Designing a minibinder against a BsaWI family restriction enzyme

The surface this binder covers has an exposed β-strand, a largely hydrophobic patch beside it, and a helix bearing positive charges. It belongs to a BsaWI family type II restriction enzyme from an uncultured Duncaniella species, and the sequence may be just one domain of that protein.

Target sequence: MLPNHCIIYTRQNKKFCFGCVQCKTSIRDRVTRDREPSIHAMESCFWSIVFVLDGDYLKNPKFQNMVNGGTKEFPENGWHGMYDVSGVYNIGRIYPLDLDFKVLRKHSKKAAEDWMKRRQWFKNDWTPE

Starting binder, 71 residues: PPNLKKLTRKEFRLYVNLVMKIVAKELSSGSEEEVVEFVSTAEKDADIRVALKGLDKDALREELDALIAAH

In silico complex, binder last:
Amino acid sequence: MLPNHCIIYTRQNKKFCFGCVQCKTSIRDRVTRDREPSIHAMESCFWSIVFVLDGDYLKNPKFQNMVNGGTKEFPENGWHGMYDVSGVYNIGRIYPLDLDFKVLRKHSKKAAEDWMKRRQWFKNDWTPE
Amino acid sequence: PPNLKKLTRKEFRLYVNLVMKIVAKELSSGSEEEVVEFVSTAEKDADIRVALKGLDKDALREELDALIAAH
Repeated sequence: MLPNHCIIYTRQNKKFCFGCVQCKTSIRDRVTRDREPSIHAMESCFWSIVFVLDGDYLKNPKFQNMVNGGTKEFPENGWHGMYDVSGVYNIGRIYPLDLDFKVLRKHSKKAAEDWMKRRQWFKNDWTPE
Repeated sequence: PPNLKKLTRKEFRLYVNLVMKIVAKELSSGSEEEVVEFVSTAEKDADIRVALKGLDKDALREELDALIAAH
């Protein structure tokens, strides 16, 4: 079980993975399949995020709950953040992804600062905001 | 630039790759001592797969703490 991409911090020729990144285009059933690896990544205290090209499936509250957690069916959040191109479903941990990716840049800075400066581990309840 | 929703699957993956490389460069210091990199597991992934498969969270935390303390 491997993420599509990872974020590697390198210092003195030593490499540390601290973030896991998934990339989804439009497949609803793949959201359910890819949620489990993200939860495992967060249980291992990695920053875990996903990029979504077509977020139309998010109109269904079930999929919003899979991302945000906090329900009986989905008690845990599936990711620390989902960055959706449509930008319509900006609720909880679902964020817009625009051409200048301002939200992601802000969140990435906080994630890096929390990990590098404060030596925090990314628990699943960690939030970029 | 074109509407992101019109991207093909391959184009979106390349866009995300570009975005994350820019973000990683912004997170890096101005020196070679501290570098943040965004790496695709689908490309040239042998070193990354080894790192990810051998990943021991507690060992990595201990090594990071040691490096920070030494600096």

The binder lays its first helix across the patch and pairs its strand with the target's. Nothing here is measured: every structure and outcome is a computed prediction. Each variant is made from the incumbent, the best design so far, and compared with it. Edited positions always belong to the binder.

Variant 1. Problem: The edits are L to V at position 4, F to L at 12, F to M at 38 and L to I at 55. True or false: predicted binding is less tight than the incumbent's. Solution: True, by a wide margin. The variant cannot be placed reliably on the target. In the incumbent, helix residue F12 nestles among target C23, F51, V52, L53, V85 and L97, with binder L4 alongside. Shrinking both may underfill the patch, though any of the four edits could contribute.

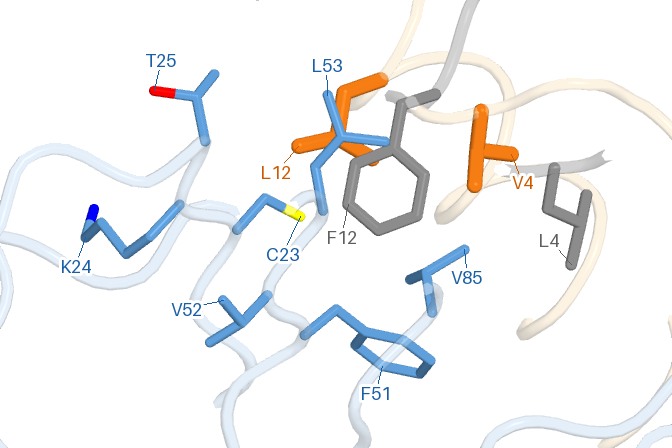
F to L at 12 and L to V at 4 near target C23, F51, L53 and V85, with old side chains gray, new ones orange and target residues blue. Throughout, dashed lines are the polar contacts of just the one model drawn; some don't hold up in repeat predictions, and the text doesn't count them.

Variant 2. Problem: How does E to L at position 37 affect the predicted favourability of binding? Solution: It goes down. Strand residue E37 shares a backbone hydrogen bond with target I8, and the variant has no dependable binding arrangement. Leucine could make the same bond, so this contact does not explain the loss.

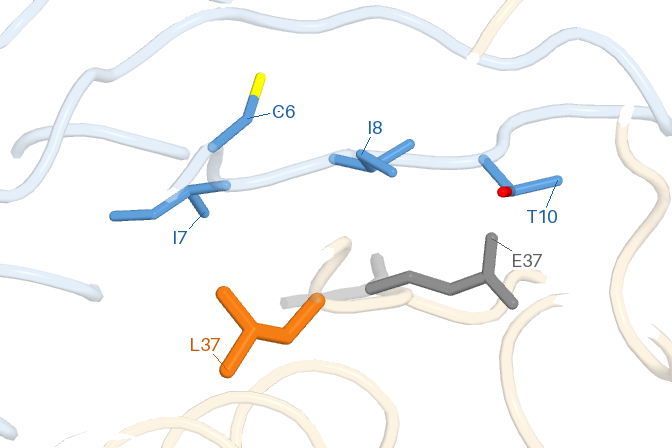
E to L at 37 beside target C6, I7, I8 and T10.

Variant 3. Problem: Estimate whether L to H at position 64 improves, impairs or maintains binding. Solution: It likely maintains it, and the incumbent stays. In the third helix, L64 rests against target F16 and W115, while histidine meets target W121 instead. Binder Y15 also loses its hydrogen bonds to the target backbone, at no evident net cost.

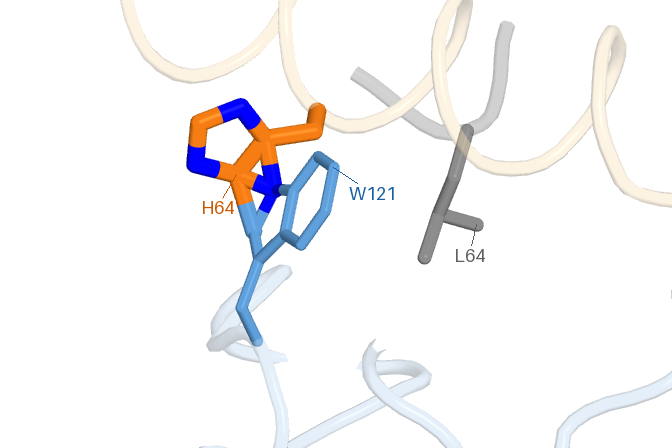
L to H at 64 near target W121, with the old binder laid onto the new pose.

Variant 4. Problem: With Y to A at position 15 and R to K at 49, is the binder predicted to bind worse? Solution: Yes, worse. Y15 hydrogen-bonds to the backbone of target D98 and L99, and R49 touches target L2. Neither replacement holds a contact, and the binder shifts. Since variant 3 tolerates losing those bonds, the ring's bulk may matter more, although the second edit clouds that inference.

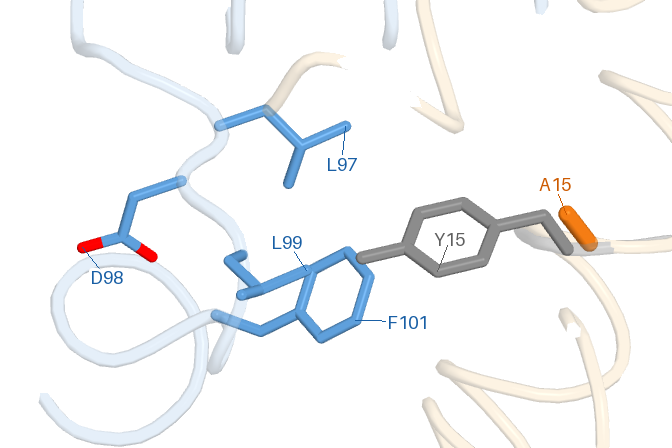
Y to A at 15 near target L97, D98, L99 and F101.

Variant 5. Problem: Do L to I at position 4 and F to Y at 12 leave predicted binding unchanged? Solution: No, it goes down. Tyrosine hydrogen-bonds to the backbone of target K24, F51 and L53, but gives up phenylalanine's packing against target F51, V52, V85 and L97. Binder I4 leaves target D98 and L99, and the binder moves. The new bonds may be poor payment for the hydrophobic fit.

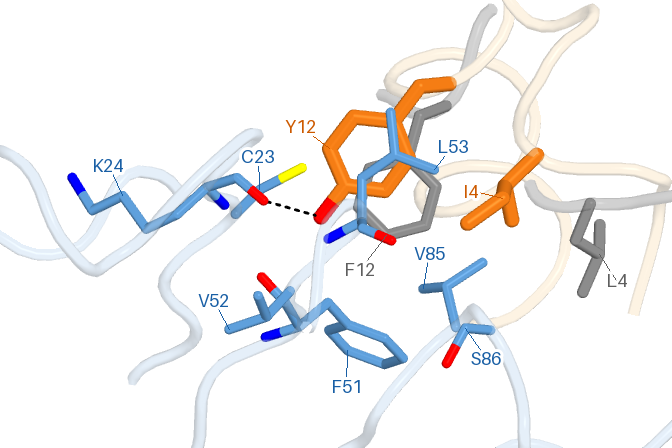
F to Y at 12 and L to I at 4 near target K24, F51, L53 and V85.

Variant 6. Problem: The edits are A to D at position 42 and R to M at 61. True or false: predicted binding is less tight. Solution: False; it is tighter, and this variant becomes the incumbent. Loop residue A42 grazes target N4, and R61 in the third helix leans on target W121. Neither new residue keeps a steady contact, and the binder lets go of target P3, so the contacts leave the gain unexplained.

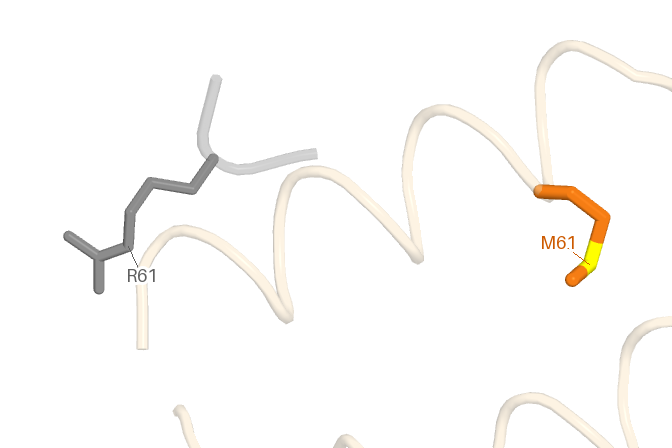
R to M at 61, with the old binder laid onto the new pose and no target residue close enough to draw.

Variant 7. Problem: How do L to M at position 4, M to A at 20, L to R at 27 and E to M at 33 affect the predicted favourability of binding? Solution: It falls sharply. No reliable complex emerges. Alanine cannot fill M20's place against target I7, V21 and F51, and arginine brings positive charge to the target helix where L27 meets S108 and A112. Both are plausible causes, but neither is isolated.

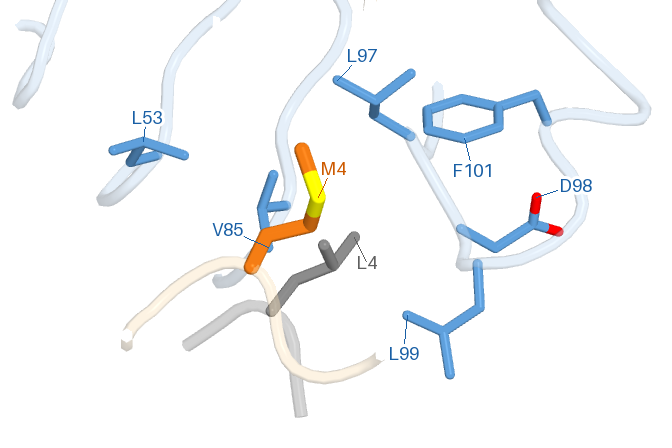
L to M at 4 near target V85, L97, D98 and L99.

Variant 8. Problem: Estimate whether E to T at position 37 with F to T at 38 improves, impairs or maintains binding. Solution: It likely impairs it. Position 37 trades its backbone bond with target I8 for a contact with target H5. F38 covers target H5 and V21, whereas threonine only skims target H5 and C6. The binder slides and its E34 loses a salt bridge to target R11, suggesting a disturbed strand pairing.

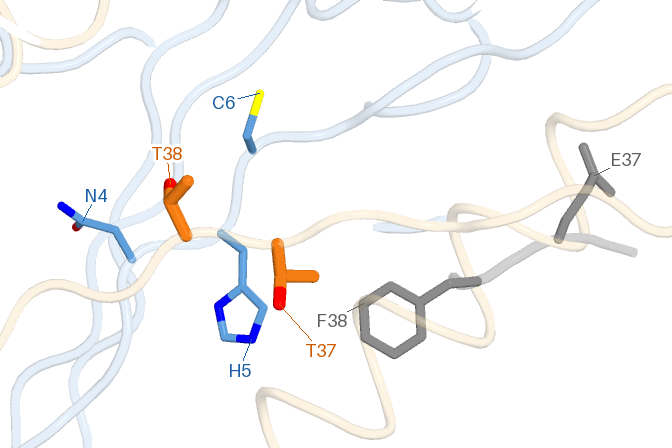
F to T at 38 and E to T at 37 near target N4, H5 and C6, with the old binder laid onto the new pose.

Variant 9. Problem: With F to M at position 12 and T to Q at 41, is the binder predicted to bind worse? Solution: Yes, worse. Glutamine preserves the loop's contacts with target N4. Methionine stays in the patch and reaches target T25, but loses target V52 and L97. That points tentatively to position 12, where a flexible chain may fit less snugly than a ring.

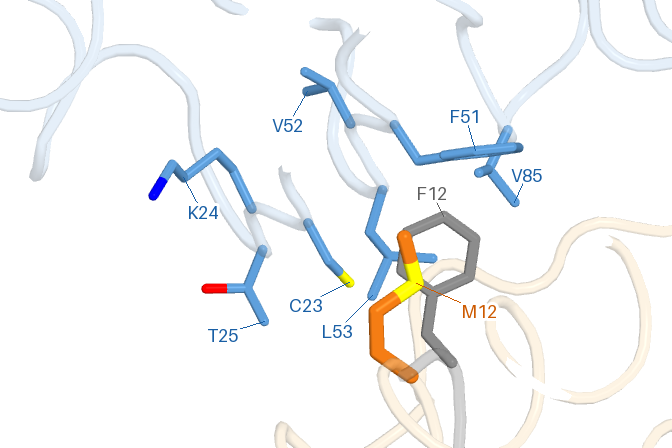
F to M at 12 among target C23, T25, F51, V52, L53 and V85.

Variant 10. Problem: Does E to R at position 26 leave predicted binding unchanged? Solution: No, it drops steeply. E26, in the first helix, forms a salt bridge with target R105, and arginine sets a like charge there instead. Binder I22 and V23 also part from target F101, so repulsion probably loosens the neighbouring packing too.

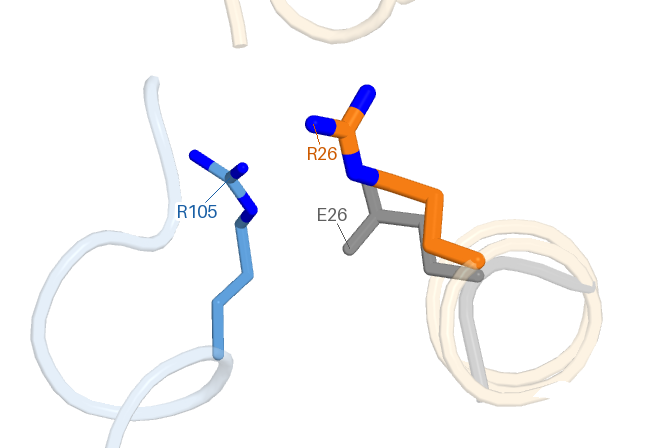
E to R at 26 beside target R105.

Variant 11. Problem: The edit is S to P at position 40. True or false: predicted binding is less tight. Solution: True. At the end of the strand, S40 hydrogen-bonds to target H5, while proline merely rests against it. The lost bond or the constrained backbone may outweigh new contacts made by the binder's third helix.

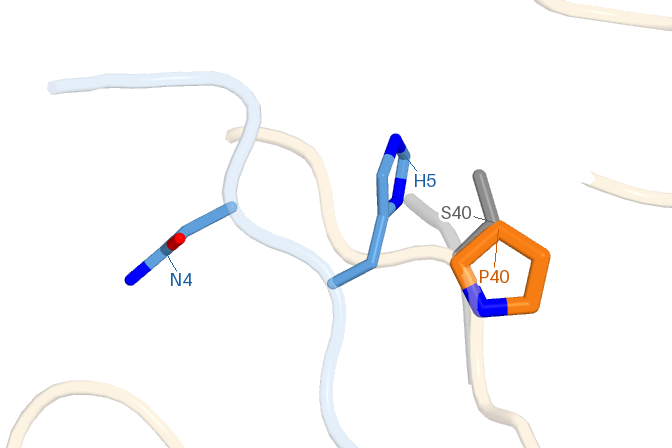
S to P at 40 beside target N4 and H5.

Variant 12. Problem: How does V to P at position 39 affect the predicted favourability of binding? Solution: It goes down a long way. V39 pairs its backbone with target C6 and touches target I8. Proline, which has no backbone NH to donate, keeps neither contact. The binder shifts, also losing the links from its V35 to target T10 and its E34 to target R11, as though the strand were unzipping.

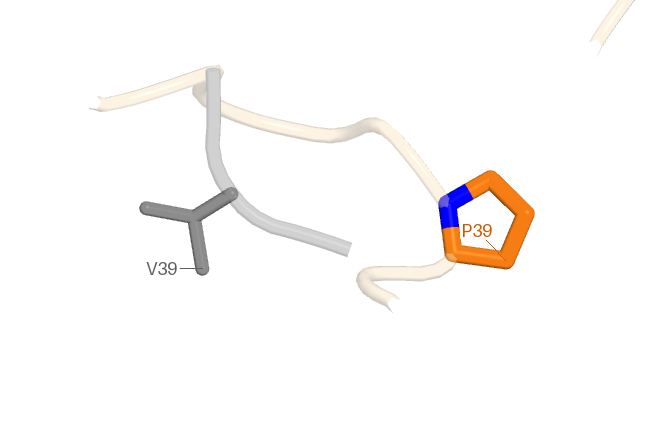
V to P at 39, with the old binder laid onto the new pose and no target residue close enough to draw.

Variant 13. Problem: Estimate whether V to I at position 19 improves, impairs or maintains binding. Solution: It likely improves it greatly, and this variant becomes the incumbent. From the first helix, valine reaches only target F101. Isoleucine, one carbon larger, also meets target F51, L97 and L104, apparently filling spare hydrophobic space. Elsewhere, binder L7 gains target L53, and binder E37 forms a salt bridge with target K15.

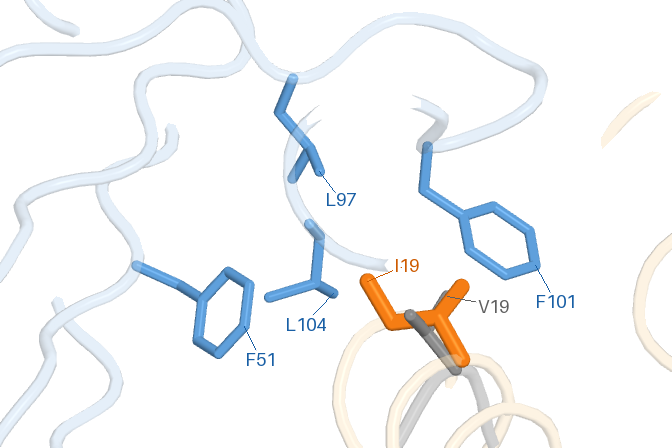
V to I at 19 among target F51, L97, F101 and L104.

Variant 14. Problem: With F to I at position 12, R to D at 13, L to H at 27 and V to W at 36, is the binder predicted to bind worse? Solution: Yes, much worse. Its placement becomes uncertain. The edits remove F12's ring from the patch, reverse a charge near target C23, put a polar ring by target A112 and add bulk beside target F18. Their effects cannot be separated.

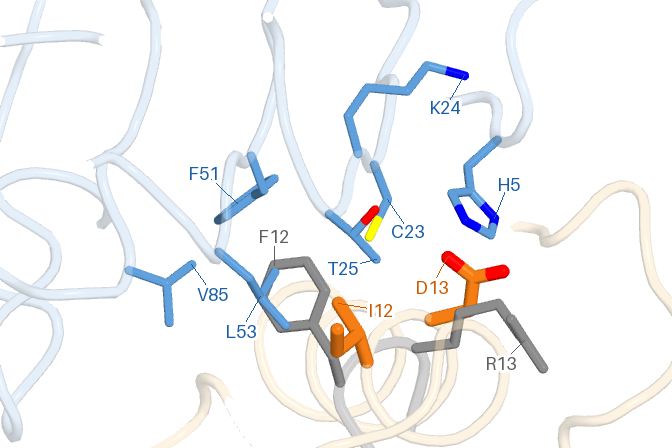
F to I at 12 and R to D at 13 near target C23, F51, L53 and V85.

Variant 15. Problem: Do L to H at position 27 and D to K at 42 leave predicted binding unchanged? Solution: No, it falls substantially. Histidine keeps leucine's contacts with target S108, K109 and A112 and adds hydrogen bonds to S108 and the K109 backbone. D42, by now resting on target H5, becomes a lysine that only brushes target N4. Partly burying a polar ring could be costly, as could the charge reversal.

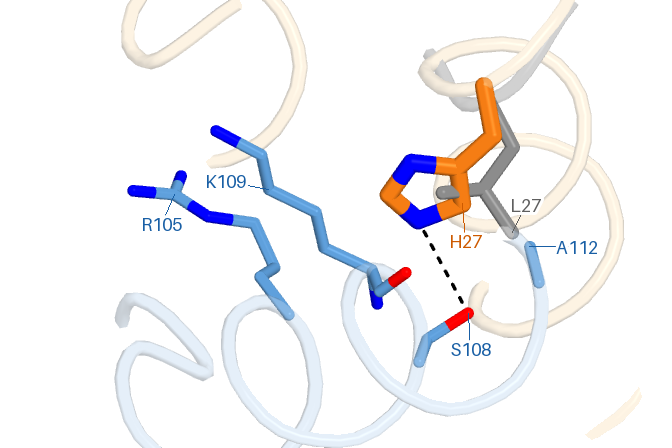
L to H at 27 beside target S108, K109 and A112.

Variant 16. Problem: The edits are K to S at position 5, L to M at 7, N to H at 17 and V to K at 35. True or false: predicted binding is less tight. Solution: False; it is tighter, and all four edits enter the incumbent. K35 retains valine's backbone bond with target T10 and adds packing there. M7 keeps leucine's contact with target L53, S5 eases off target S86, and H17 comes faintly into reach of target H5. The added packing may help, but no edit can be credited alone.

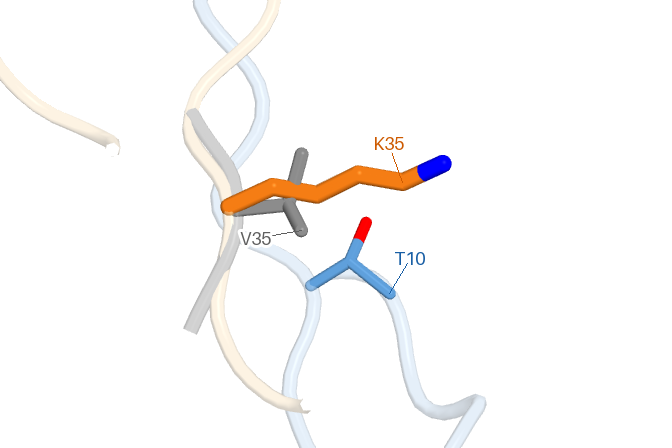
V to K at 35 beside target T10.

Variant 17. Problem: How do R to H at position 9 and F to I at 38 affect the predicted favourability of binding? Solution: It goes down markedly. H9 keeps arginine's contact with target T25 and hydrogen-bonds to the backbone of target C23. I38 still touches target H5 but swaps target V21 for I7. The binder shifts, losing contacts with target L97 and L99, so the edits may unseat it from the patch.

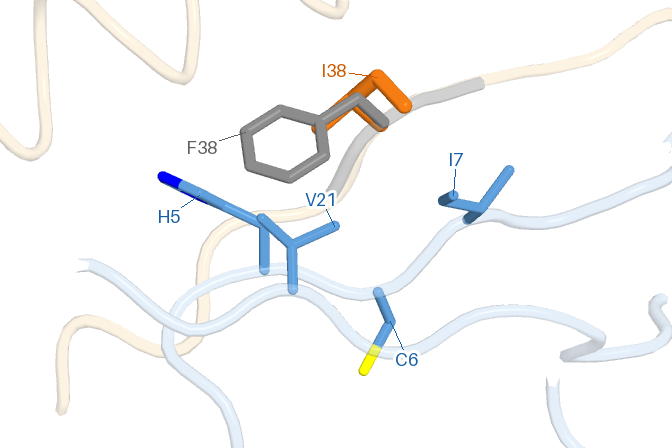
F to I at 38 near target H5, I7 and V21.

Variant 18. Problem: Estimate whether R to S at position 9 with F to H at 38 improves, impairs or maintains binding. Solution: It likely impairs it severely. Serine scarcely reaches target T25. Histidine hydrogen-bonds to target H5 but leaves target V21, and contacts with target L97 and L99 again disappear. Phenylalanine's hydrophobic reach may be what is missing, though R9 changes too.

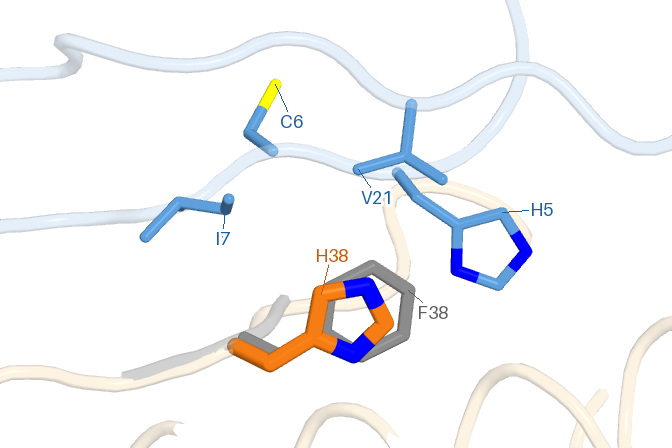
F to H at 38 near target H5, I7 and V21.

The best design is variant 16, which also carries the edits of variants 6 and 13. It is predicted to bind far better than the start, with a confidently modelled interface.

Final binder: PPNLSKMTRKEFRLYVHLIMKIVAKELSSGSEEEKVEFVSTDEKDADIRVALKGLDKDALMEELDALIAAH

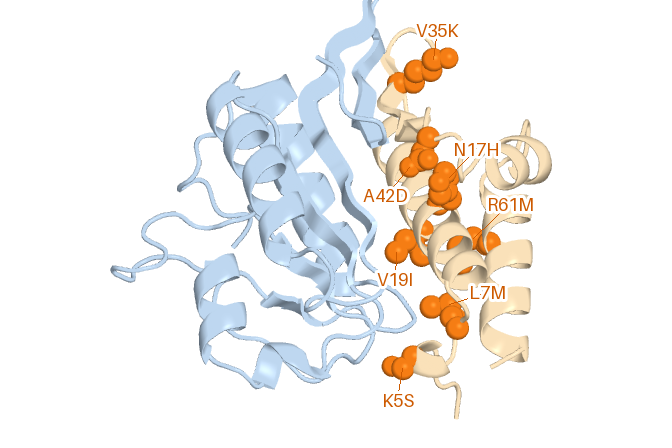
The final complex, with the target pale blue, the binder pale orange and side chains that differ from the start as orange spheres.

Against this target, the predictions favor a first helix that fills the hydrophobic patch. The clearest gain comes from isoleucine at binder position 19, against target F51, L97, F101 and L104. They also favor keeping binder F12, Y15, M20, L27 and F38, large side chains with hydrophobic surfaces, although these are only ever edited alongside other positions. Binder position 26 is best kept acidic, facing target R105.

Along the strand, the predictions favor unbroken backbone pairing from binder positions 35, 37 and 39 to target T10, I8 and C6, with glutamate retained at binder 37 and 34, the latter bridging to target R11. They disfavor proline at binder 39 or 40, positive charge at 26, and trading hydrophobic fit for extra hydrogen bonds.